# Design review: a nanobody against a Corynebacterium transcriptional regulator

The target is a transcriptional regulator from Corynebacterium, possibly a single domain of it: MSRNHTREKFRKVRIDPGVIDQACTNLGLGDDKLGAKLRRSQTTIRQWRKGDTVPTASDLVRLQFLTGRPYSTMLICEDGGDDTDQVA

The starting binder is a 120-residue nanobody (VHH): QVQLQESGGGLVQPGGSLRLSCAASGSISSSYLMGWYRQTPGNQRELVATINSPGLIYYADSLKGRFTISRENAENTVYLQMNSLKPEDTAIYYCKYVRNWSDTDDAAYWGQGTQVTVSS

This is the structural model for those sequences.
């Protein structure tokens, strides 16, 4: 028997805000213009930076295209670690 | 279905330079990420630099611009120019190719590695 239920402990994932910084630097854009390029609001970009929300897989593909950064470096996982890890 | 051929490693004195090459052949996607990793005994492979199909480049923060990744247009060959080499740069350097987003690194292709040794 298997279920498609997941344990919350391994779902505390956030984008490394350095990914967003790199995309902005590469394009010469701020968060609002980056958001427009990704078809996301500036609020969404700021929420990503804060770790309030996580980019979708499609967002990460676009960010890889804009940064050249490996996908494996884009997300910070809080598995087995202290919950005090924070953005930046 | 992808083969990576690395070259350019060797022994060099501190302060010297080496240029590594990685030629990719086989079923090469129009959408890929290629790059260089390095490994010392007992440690995981460490990211050095990557370049994607559009030519955007990422460097690991620890390398501070002594290394430059580049690509030959239309040849699917990437280079790593390593300048001002230090003994700490001694490692096996691996080329990596990933053709798309995947569930795991099992979709990645690795070269066999080329040894870089920096010793006085």
């Amino acid at each position: 028997m298997s279920r498609n239920h997941t344990r919350e402990k391994f779902r505390k994932v956030r984008i490394d805000p350095g990914v967003i910084d790199q995309a902005c630097t590469n394009l010469g854009l701020g968060d609002d213009k980056l958001g427009a390029k990704l078809r996301r609001s500036q609020t969404t970009i700021r929420q990503w930076r804060k770790g309030d929300t996580v980019p979708t897989a499609s967002d990460l593909v676009r960010l890889q295209f804009l940064t050249g950064r490996p996908y494996s470096t884009m997300l910070i996982c809080e598995d087995g670690g202290d919950d005090t890890d924070q953005v930046a | 279905q992808v083969q990576l051929q690395e070259s350019g490693g060797g022994l060099v004195q501190p302060g010297g330079s080496l240029r590594l090459s990685c030629a990719a052949s086989g079923s090469i996607s129009s959408s890929y990420l290629m790059g260089w990793y390095r490994q010392t005994p007992g440690n995981q492979r460490e990211l050095v630099a990557t370049i994607n199909s559009p030519g955007l480049i990422y460097y690991a923060d620890s390398l501070k611009g002594r290394f430059t990744i580049s690509r030959e247009n239309a040849e699917n060959t990437v280079y790593l120019q390593m300048n001002s080499l230090k003994p700490e740069d001694t490692a096996i350097y691996y080329c990596k190719y990933v053709r798309n987003w995947s569930d795991t690194d099992d979709a990645a292709y690795w070269g066999q590695g080329t040894q870089v040794t920096v010793s006085s």

The site centers on a short target loop, G68, R69 and P70. Helical residues Q64 to T67 lead into it, Y71 follows it, and N26 lies nearby on another helical stretch. The starting nanobody meets this surface mainly through CDR2 (T50, N52, P54, L56 and Y58), with help from L33 in CDR1 and L47 in the framework.

All structures and binding effects described here are computed, not measured. Numbering runs sequentially along each chain and follows no antibody scheme. Every mutation is in the binder, and each round starts from the best design so far.

## CDR1 and CDR2 around the target loop

Round 1 pairs T50G with N100T, and the variant ranks far below the starting design for predicted binding. Binder T50 hydrogen bonds to the backbone of target G68 and packs against P70, while binder N100, in CDR3, only grazes target Y71. The variant has no reliable pose, so its contacts are unknown. Removing the side chain at 50 is the likelier cause, although the two mutations cannot be separated.

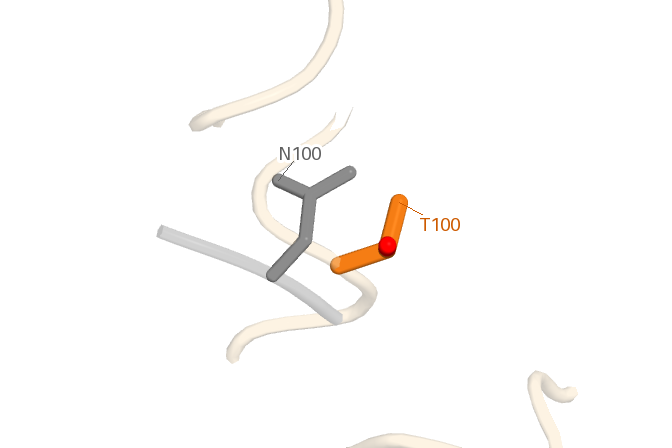
N100T is laid onto the earlier design's pose, with the old side chain gray and the new one orange; target residues, blue in these close-ups, are too distant to be drawn here. Each close-up shows one of several predicted models, with close polar atoms joined by dashes; the discussion ignores those that don't recur across predictions.

Round 2 evaluates Y32F with Y58N, and the predicted effect on binding is strongly unfavorable. Binder Y32 has no steady contact with the target, whereas Y58 lies against target R69 and P70. The variant cannot be placed with confidence. Aromatic rings pack well on proline and along arginine, and a small polar asparagine probably cannot cover that surface.

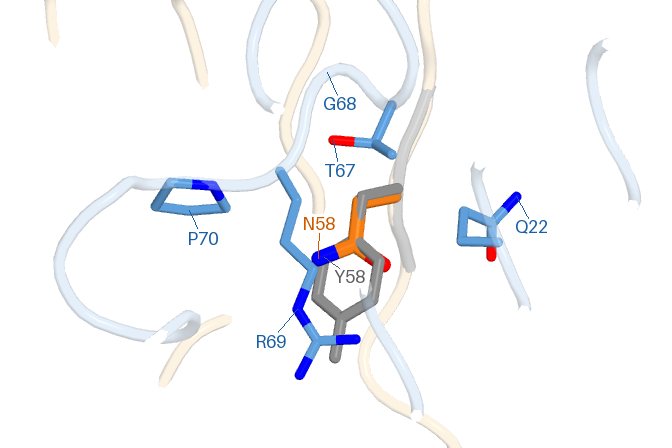
Y58N is laid onto the earlier pose beside target Q22 and T67 to P70.

In round 3, introducing L33I and L56T sharply decreases predicted affinity. Binder L33 rests on target Q64, G68 and P70, and binder L56 covers target N26, L66 and T67. No dependable pose emerges for the variant. Both replacements branch close to the backbone, and threonine is also shorter and more polar than leucine, so either could spoil the packing.

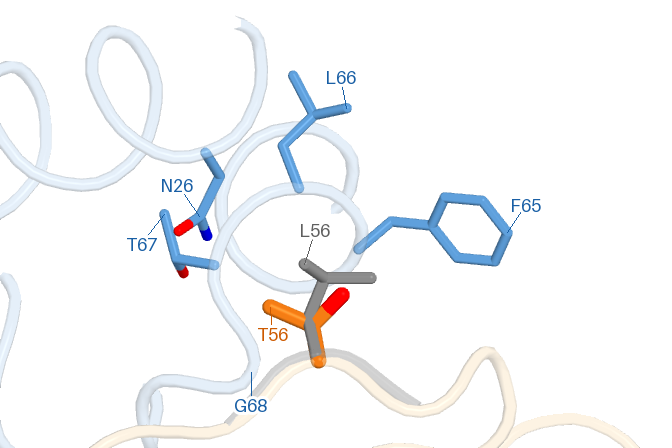
L56T is overlaid on the earlier pose with target N26 and F65 to G68.

With T50A and N52T in place in round 4, the binder is predicted to underperform the starting design by a wide margin. Binder N52 hydrogen bonds to the backbone of target Q64 and F65 and sits against G68, whose backbone binder T50 also engages. The new binding mode is uncertain. Alanine has no hydroxyl and threonine has less reach than asparagine, so the pair plausibly gives up this hold on the target's main chain.

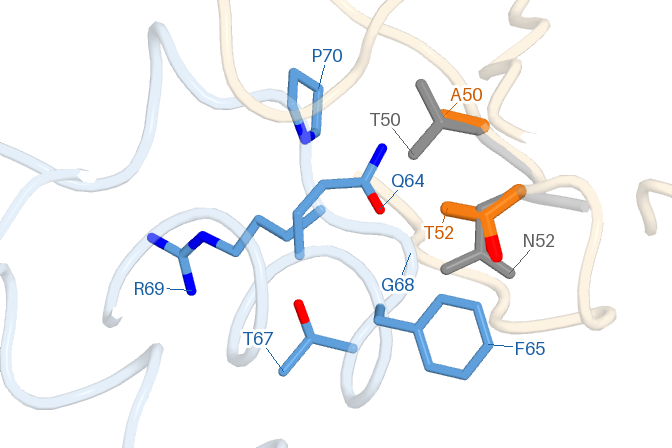
N52T and T50A are laid onto the earlier pose near target Q64, F65, G68 and P70.

My read on the prediction for round 5, Y32S with T50W, is a large loss in affinity. Binder position 32 has no stable contact to lose, which points toward position 50, though there is no trustworthy pose to check. Tryptophan is probably too bulky for the place threonine occupies against target G68 and P70. Designs with smaller and larger residues here have now all fared poorly, each with a second mutation present.

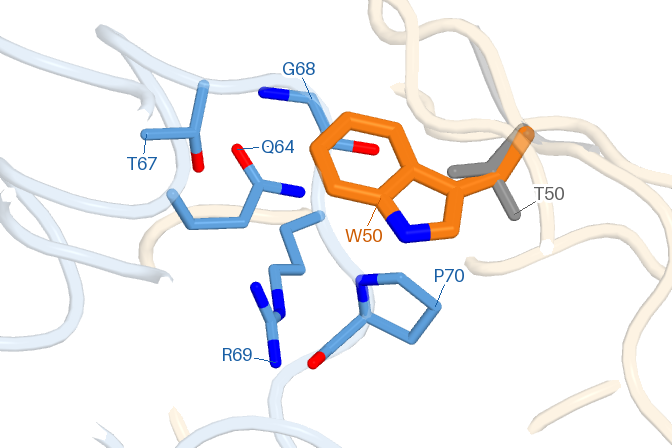
T50W is overlaid on the earlier pose with target Q64 and T67 to P70.

Benchmarked against the starting design, the round 6 variant, N52D with P54L, ranks far lower for predicted binding. Binder P54 ordinarily packs against target F65, but the variant's pose is too uncertain to show what leucine does there. At binder position 52, aspartate keeps the shape of asparagine while replacing its hydrogen bond donor with a negative charge. That would suit the backbone carbonyls of target Q64 and F65 poorly.

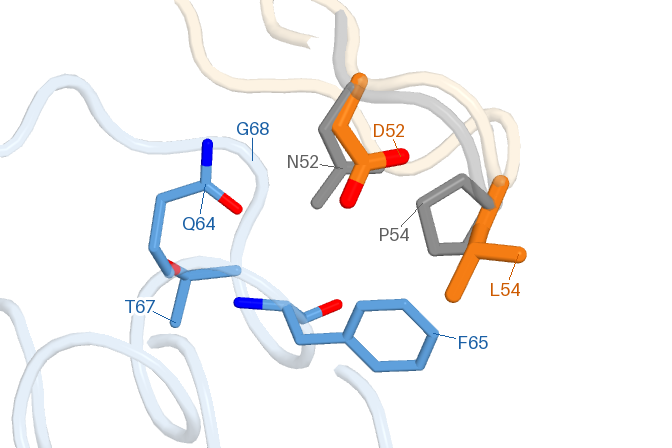
N52D and P54L are laid onto the earlier pose with target Q64, F65, T67 and G68.

Round 7 tests Y32I with L33R, and the computed call on binding is unfavorable. Binder Y32 has no regular partner, while L33 supplies a compact nonpolar surface to target Q64, G68 and P70. A long, charged arginine may be hard to accommodate there, but the variant's placement is too doubtful to confirm it.

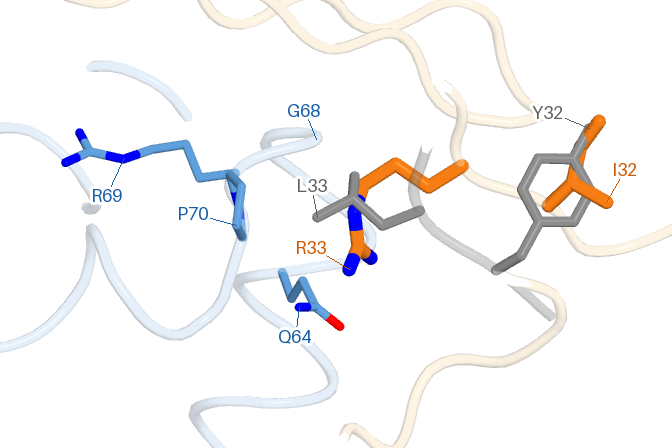
L33R and Y32I are shown with target Q64, G68, R69 and P70.

Introducing I51F and N52Q in round 8 greatly decreases modelled affinity. Binder I51 makes no sustained target contact, so phenylalanine might act by disturbing the base of CDR2. Glutamine retains the amide that binder N52 offers to the backbone of target Q64 and F65, but carries it one carbon farther out. No reliable pose results, and I infer that length may matter at 52 as well as chemistry.

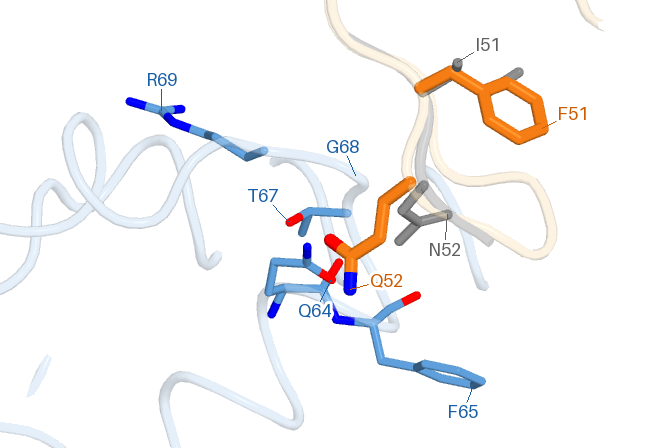
N52Q and I51F are overlaid on the earlier pose near target Q64, F65 and T67 to R69.

## CDR2 positions 54 to 58

With L56T and Y58D, the round 9 binder is expected to fall far short of the starting design. The mutations replace the leucine on target N26, L66 and T67 and the ring on target R69 and P70 with small polar groups, and the variant finds no convincing pose. Aspartate could in principle pair with target R69, but nothing suggests that this makes up for the packing.

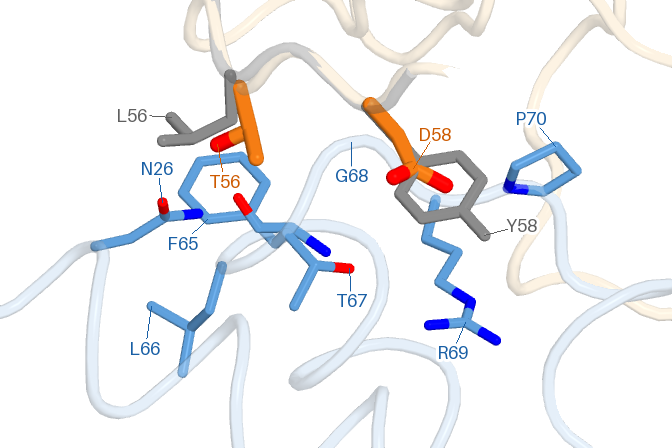
Y58D and L56T are laid onto the earlier pose with target N26 and F65 to P70.

For round 10, P54Y with Y58S, I read the prediction as another large loss in affinity. Without a credible pose, there is no telling whether tyrosine at 54 takes over the proline's contact with target F65. Serine at 58 is probably too small to span target R69 and P70, which agrees with the asparagine and aspartate variants.

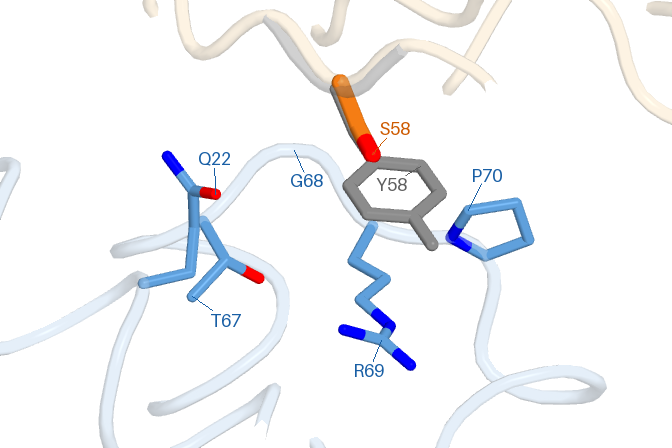
Y58S is overlaid on the earlier pose beside target Q22 and T67 to P70.

Round 11 combines P54R with L56F, and the variant ranks far above the starting design for predicted binding. Binder F56 packs against target N26, L66 and T67, just as leucine does, while R54 only brushes target F65, where proline packs. A reasonable inference is that the larger, flat ring covers its patch more fully, although arginine may contribute too. Both mutations carry forward into the best design so far.

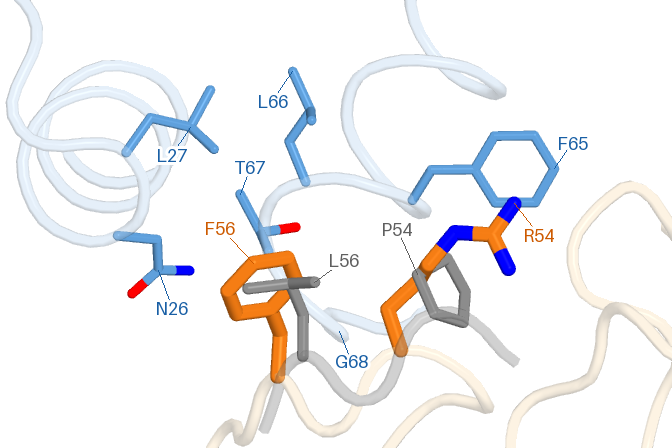
L56F and P54R are shown with target N26, L27 and F65 to G68.

## CDR3 and the edge of CDR2

Round 12 evaluates I57T with N100S, and the predicted effect on binding is favorable. Binder position 57 hydrogen bonds through its backbone to target Q22 with either side chain. Going into this round, binder N100 makes backbone hydrogen bonds to target Q64 and Y71 and packs against Q64. S100 keeps the backbone bond to target Y71 and engages Q64 through its side chain.

The neighbors shift as well. Binder L33 recovers its packing against target Q64, and binder D103 gains hydrogen bonds to target Q64 and the backbone of Y71. The smaller serine may let CDR3 settle closer, though its effect is not isolated from I57T. Both mutations are kept.

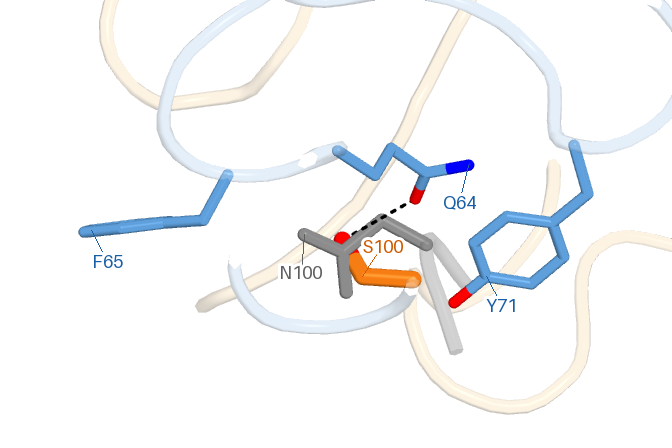
N100S is shown with target Q64, F65 and Y71.

Introducing V98S and T104S in round 13 increases predicted affinity over the best design so far. Neither CDR3 position has a steady target contact before or after, and the only change elsewhere is that binder S100 loses its hydrogen bond to target Q64. The contacts do not explain this gain. Both serines carry forward.

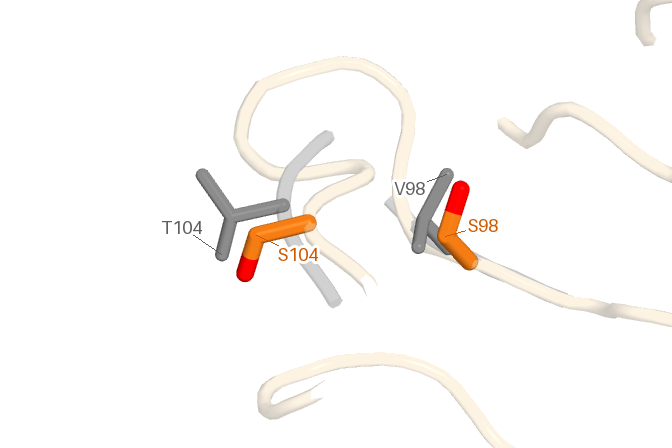
V98S and T104S are shown, with no target residue near enough to be drawn.

With S102P and D103Y in round 14, the binder is predicted to underperform the best design so far. Binder P102 packs against target V61 and Y71, where serine only skims Y71, and binder S100 regains its bond to target Q64. Y103, however, makes no steady contact, giving up the aspartate's hydrogen bonds to target Q64 and the Y71 backbone along with its packing on Y71. That loss appears to outweigh the new contacts, and the pair is dropped.

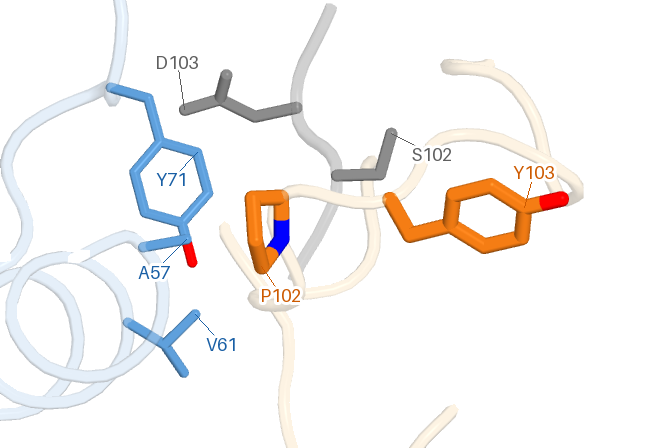
D103Y and S102P are shown with target A57, V61 and Y71, the old binder laid onto the new pose.

My read on round 15, T57E with D103S, is a loss in predicted affinity. Binder E57 preserves the backbone hydrogen bond to target Q22, but S103 no longer holds target Q64 or Y71. Serine may be too short to stand in for the carboxylate. An effect of the new charge at 57 cannot be excluded, but this round and the previous one both point to D103.

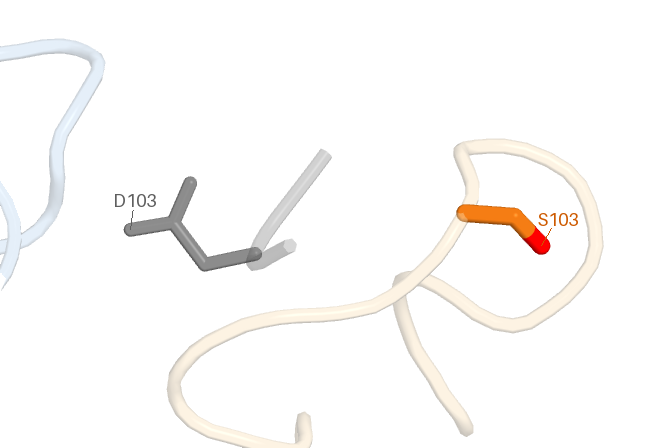
D103S is shown with the old binder laid onto the new pose and no target residue close enough to be drawn.

## Packing across the target loop and helices

Benchmarked against the best design so far, round 16's Y58D with S100M ranks far lower for computed binding. By this stage binder Y58 packs against target T73 as well as R69 and P70, and the backbone of binder S100 bonds to target Y71. The variant has no well-defined pose. Losing the ring is again a plausible cause, and methionine may also crowd CDR3.

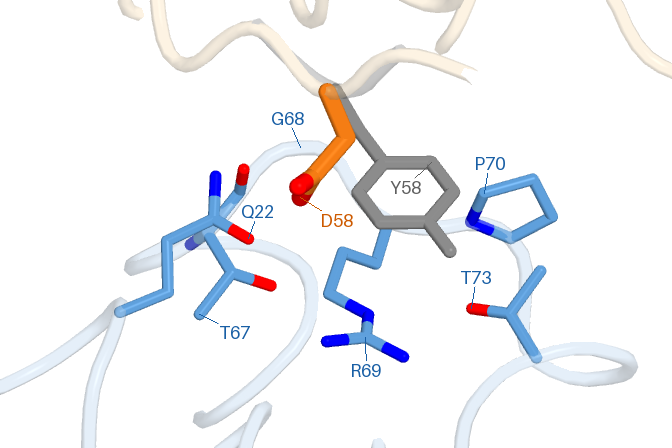
Y58D is laid onto the earlier pose near target Q22, R69, P70 and T73.

Round 17 tests F56L with T57S, and the predicted effect on binding is unfavorable. Binder L56 still touches target N26, L66 and T67, binder S57 keeps the backbone bond to target Q22, and binder D103 adds packing against target P70. The contacts alone do not account for the decline. Read with round 11, it suggests that phenylalanine fills this patch better than leucine, although neither round changes 56 alone.

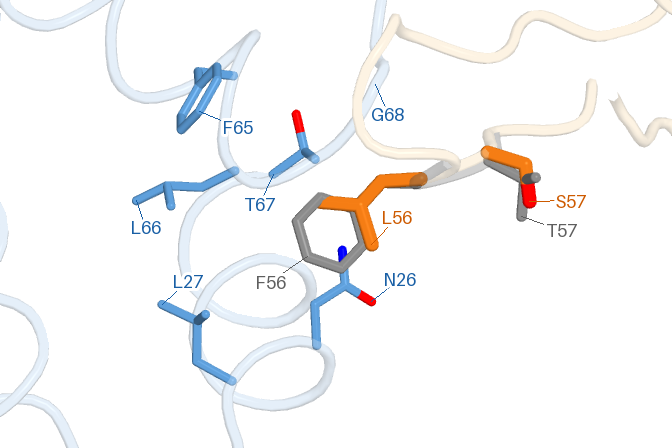
F56L and T57S are shown with target N26, L27 and F65 to G68.

Introducing L33P and R54F in round 18 sharply decreases predicted affinity. Binder F54 packs against target F65, as R54 now does in the best design so far. Binder P33, however, loses the leucine's packing on target G68 and P70 and scarcely reaches Q64.

CDR3 changes its contacts too. Binder W101 comes to lie against target Q64, F65 and Y71, while binder S100 and D103 lose their hydrogen bonds to the target. Proline may both remove central packing and distort the neighboring backbone, though R54F could share responsibility.

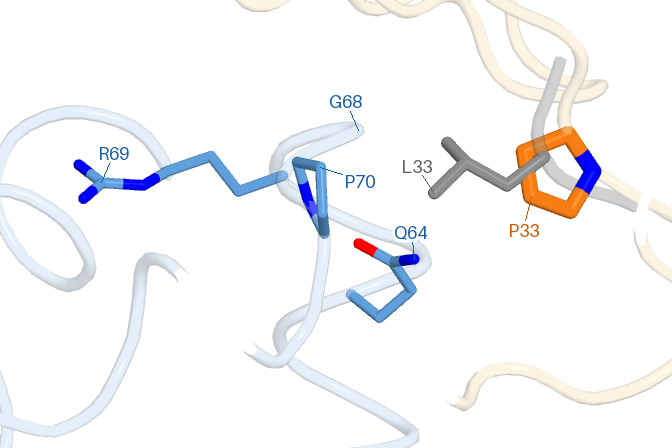
L33P is shown with target Q64, G68, R69 and P70.

With Y58L and S102R in round 19, the binder is predicted to trail the best design so far by a wide margin. The variant cannot be positioned reliably. Leucine is nonpolar but lacks the flat face that tyrosine presents to target R69, P70 and T73, so hydrophobicity alone may not suffice. Arginine also adds bulk and charge where binder S102 lightly touches target Y71.

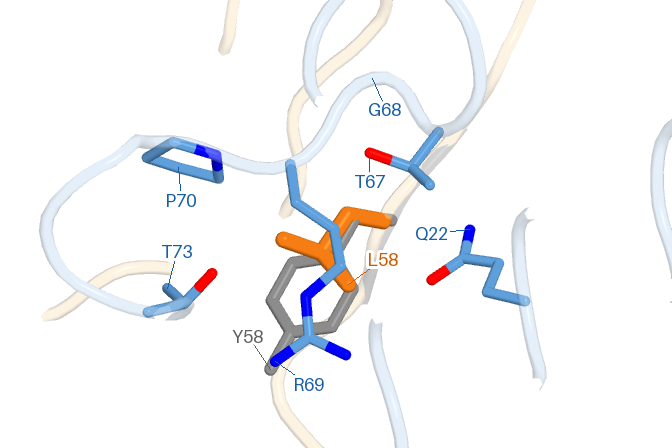
Y58L is overlaid on the earlier pose near target Q22, R69, P70 and T73.

## The whole interface

The best design overall comes from round 13 and carries P54R, L56F, I57T, V98S, N100S and T104S. It ranks far above the start for predicted binding, and its interface is modelled with confidence.

Its sequence is: QVQLQESGGGLVQPGGSLRLSCAASGSISSSYLMGWYRQTPGNQRELVATINSRGFTYYADSLKGRFTISRENAENTVYLQMNSLKPEDTAIYYCKYSRSWSDSDDAAYWGQGTQVTVSS

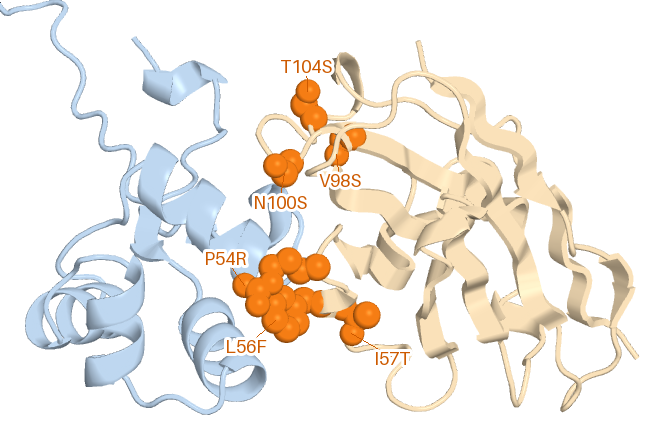
The whole final complex is shown with the target pale blue, the binder pale orange and the side chains that differ from the start as orange spheres.

The predictions favor a binder that surrounds target P70 with packing side chains and hydrogen bonds to the nearby backbone. Binder L33, L47 and the aromatic Y58 provide the packing, although position 47 is untested. Short, neutral hydrogen bonders suit the center, with binder T50 on the backbone of target G68 and binder N52 on that of target Q64 and F65.

Around that core, the predictions favor phenylalanine at binder position 56, over target N26, L66 and T67, together with arginine at 54 beside target F65. Binder T57 holds target Q22 through its backbone. In CDR3, the favored arrangement is a small serine at 100 and an aspartate at 103 that reaches target Q64 and the Y71 backbone. Serines at binder positions 98 and 104 help as a pair without steady contact.

Every round changes two residues, so these single-position preferences remain inferences. Within that limit, the predictions argue against replacing binder L33, resizing T50, altering the length or charge of N52, shrinking position 56, removing the ring at 58, or trading the hydrogen bonds of D103 for nonpolar contact nearby.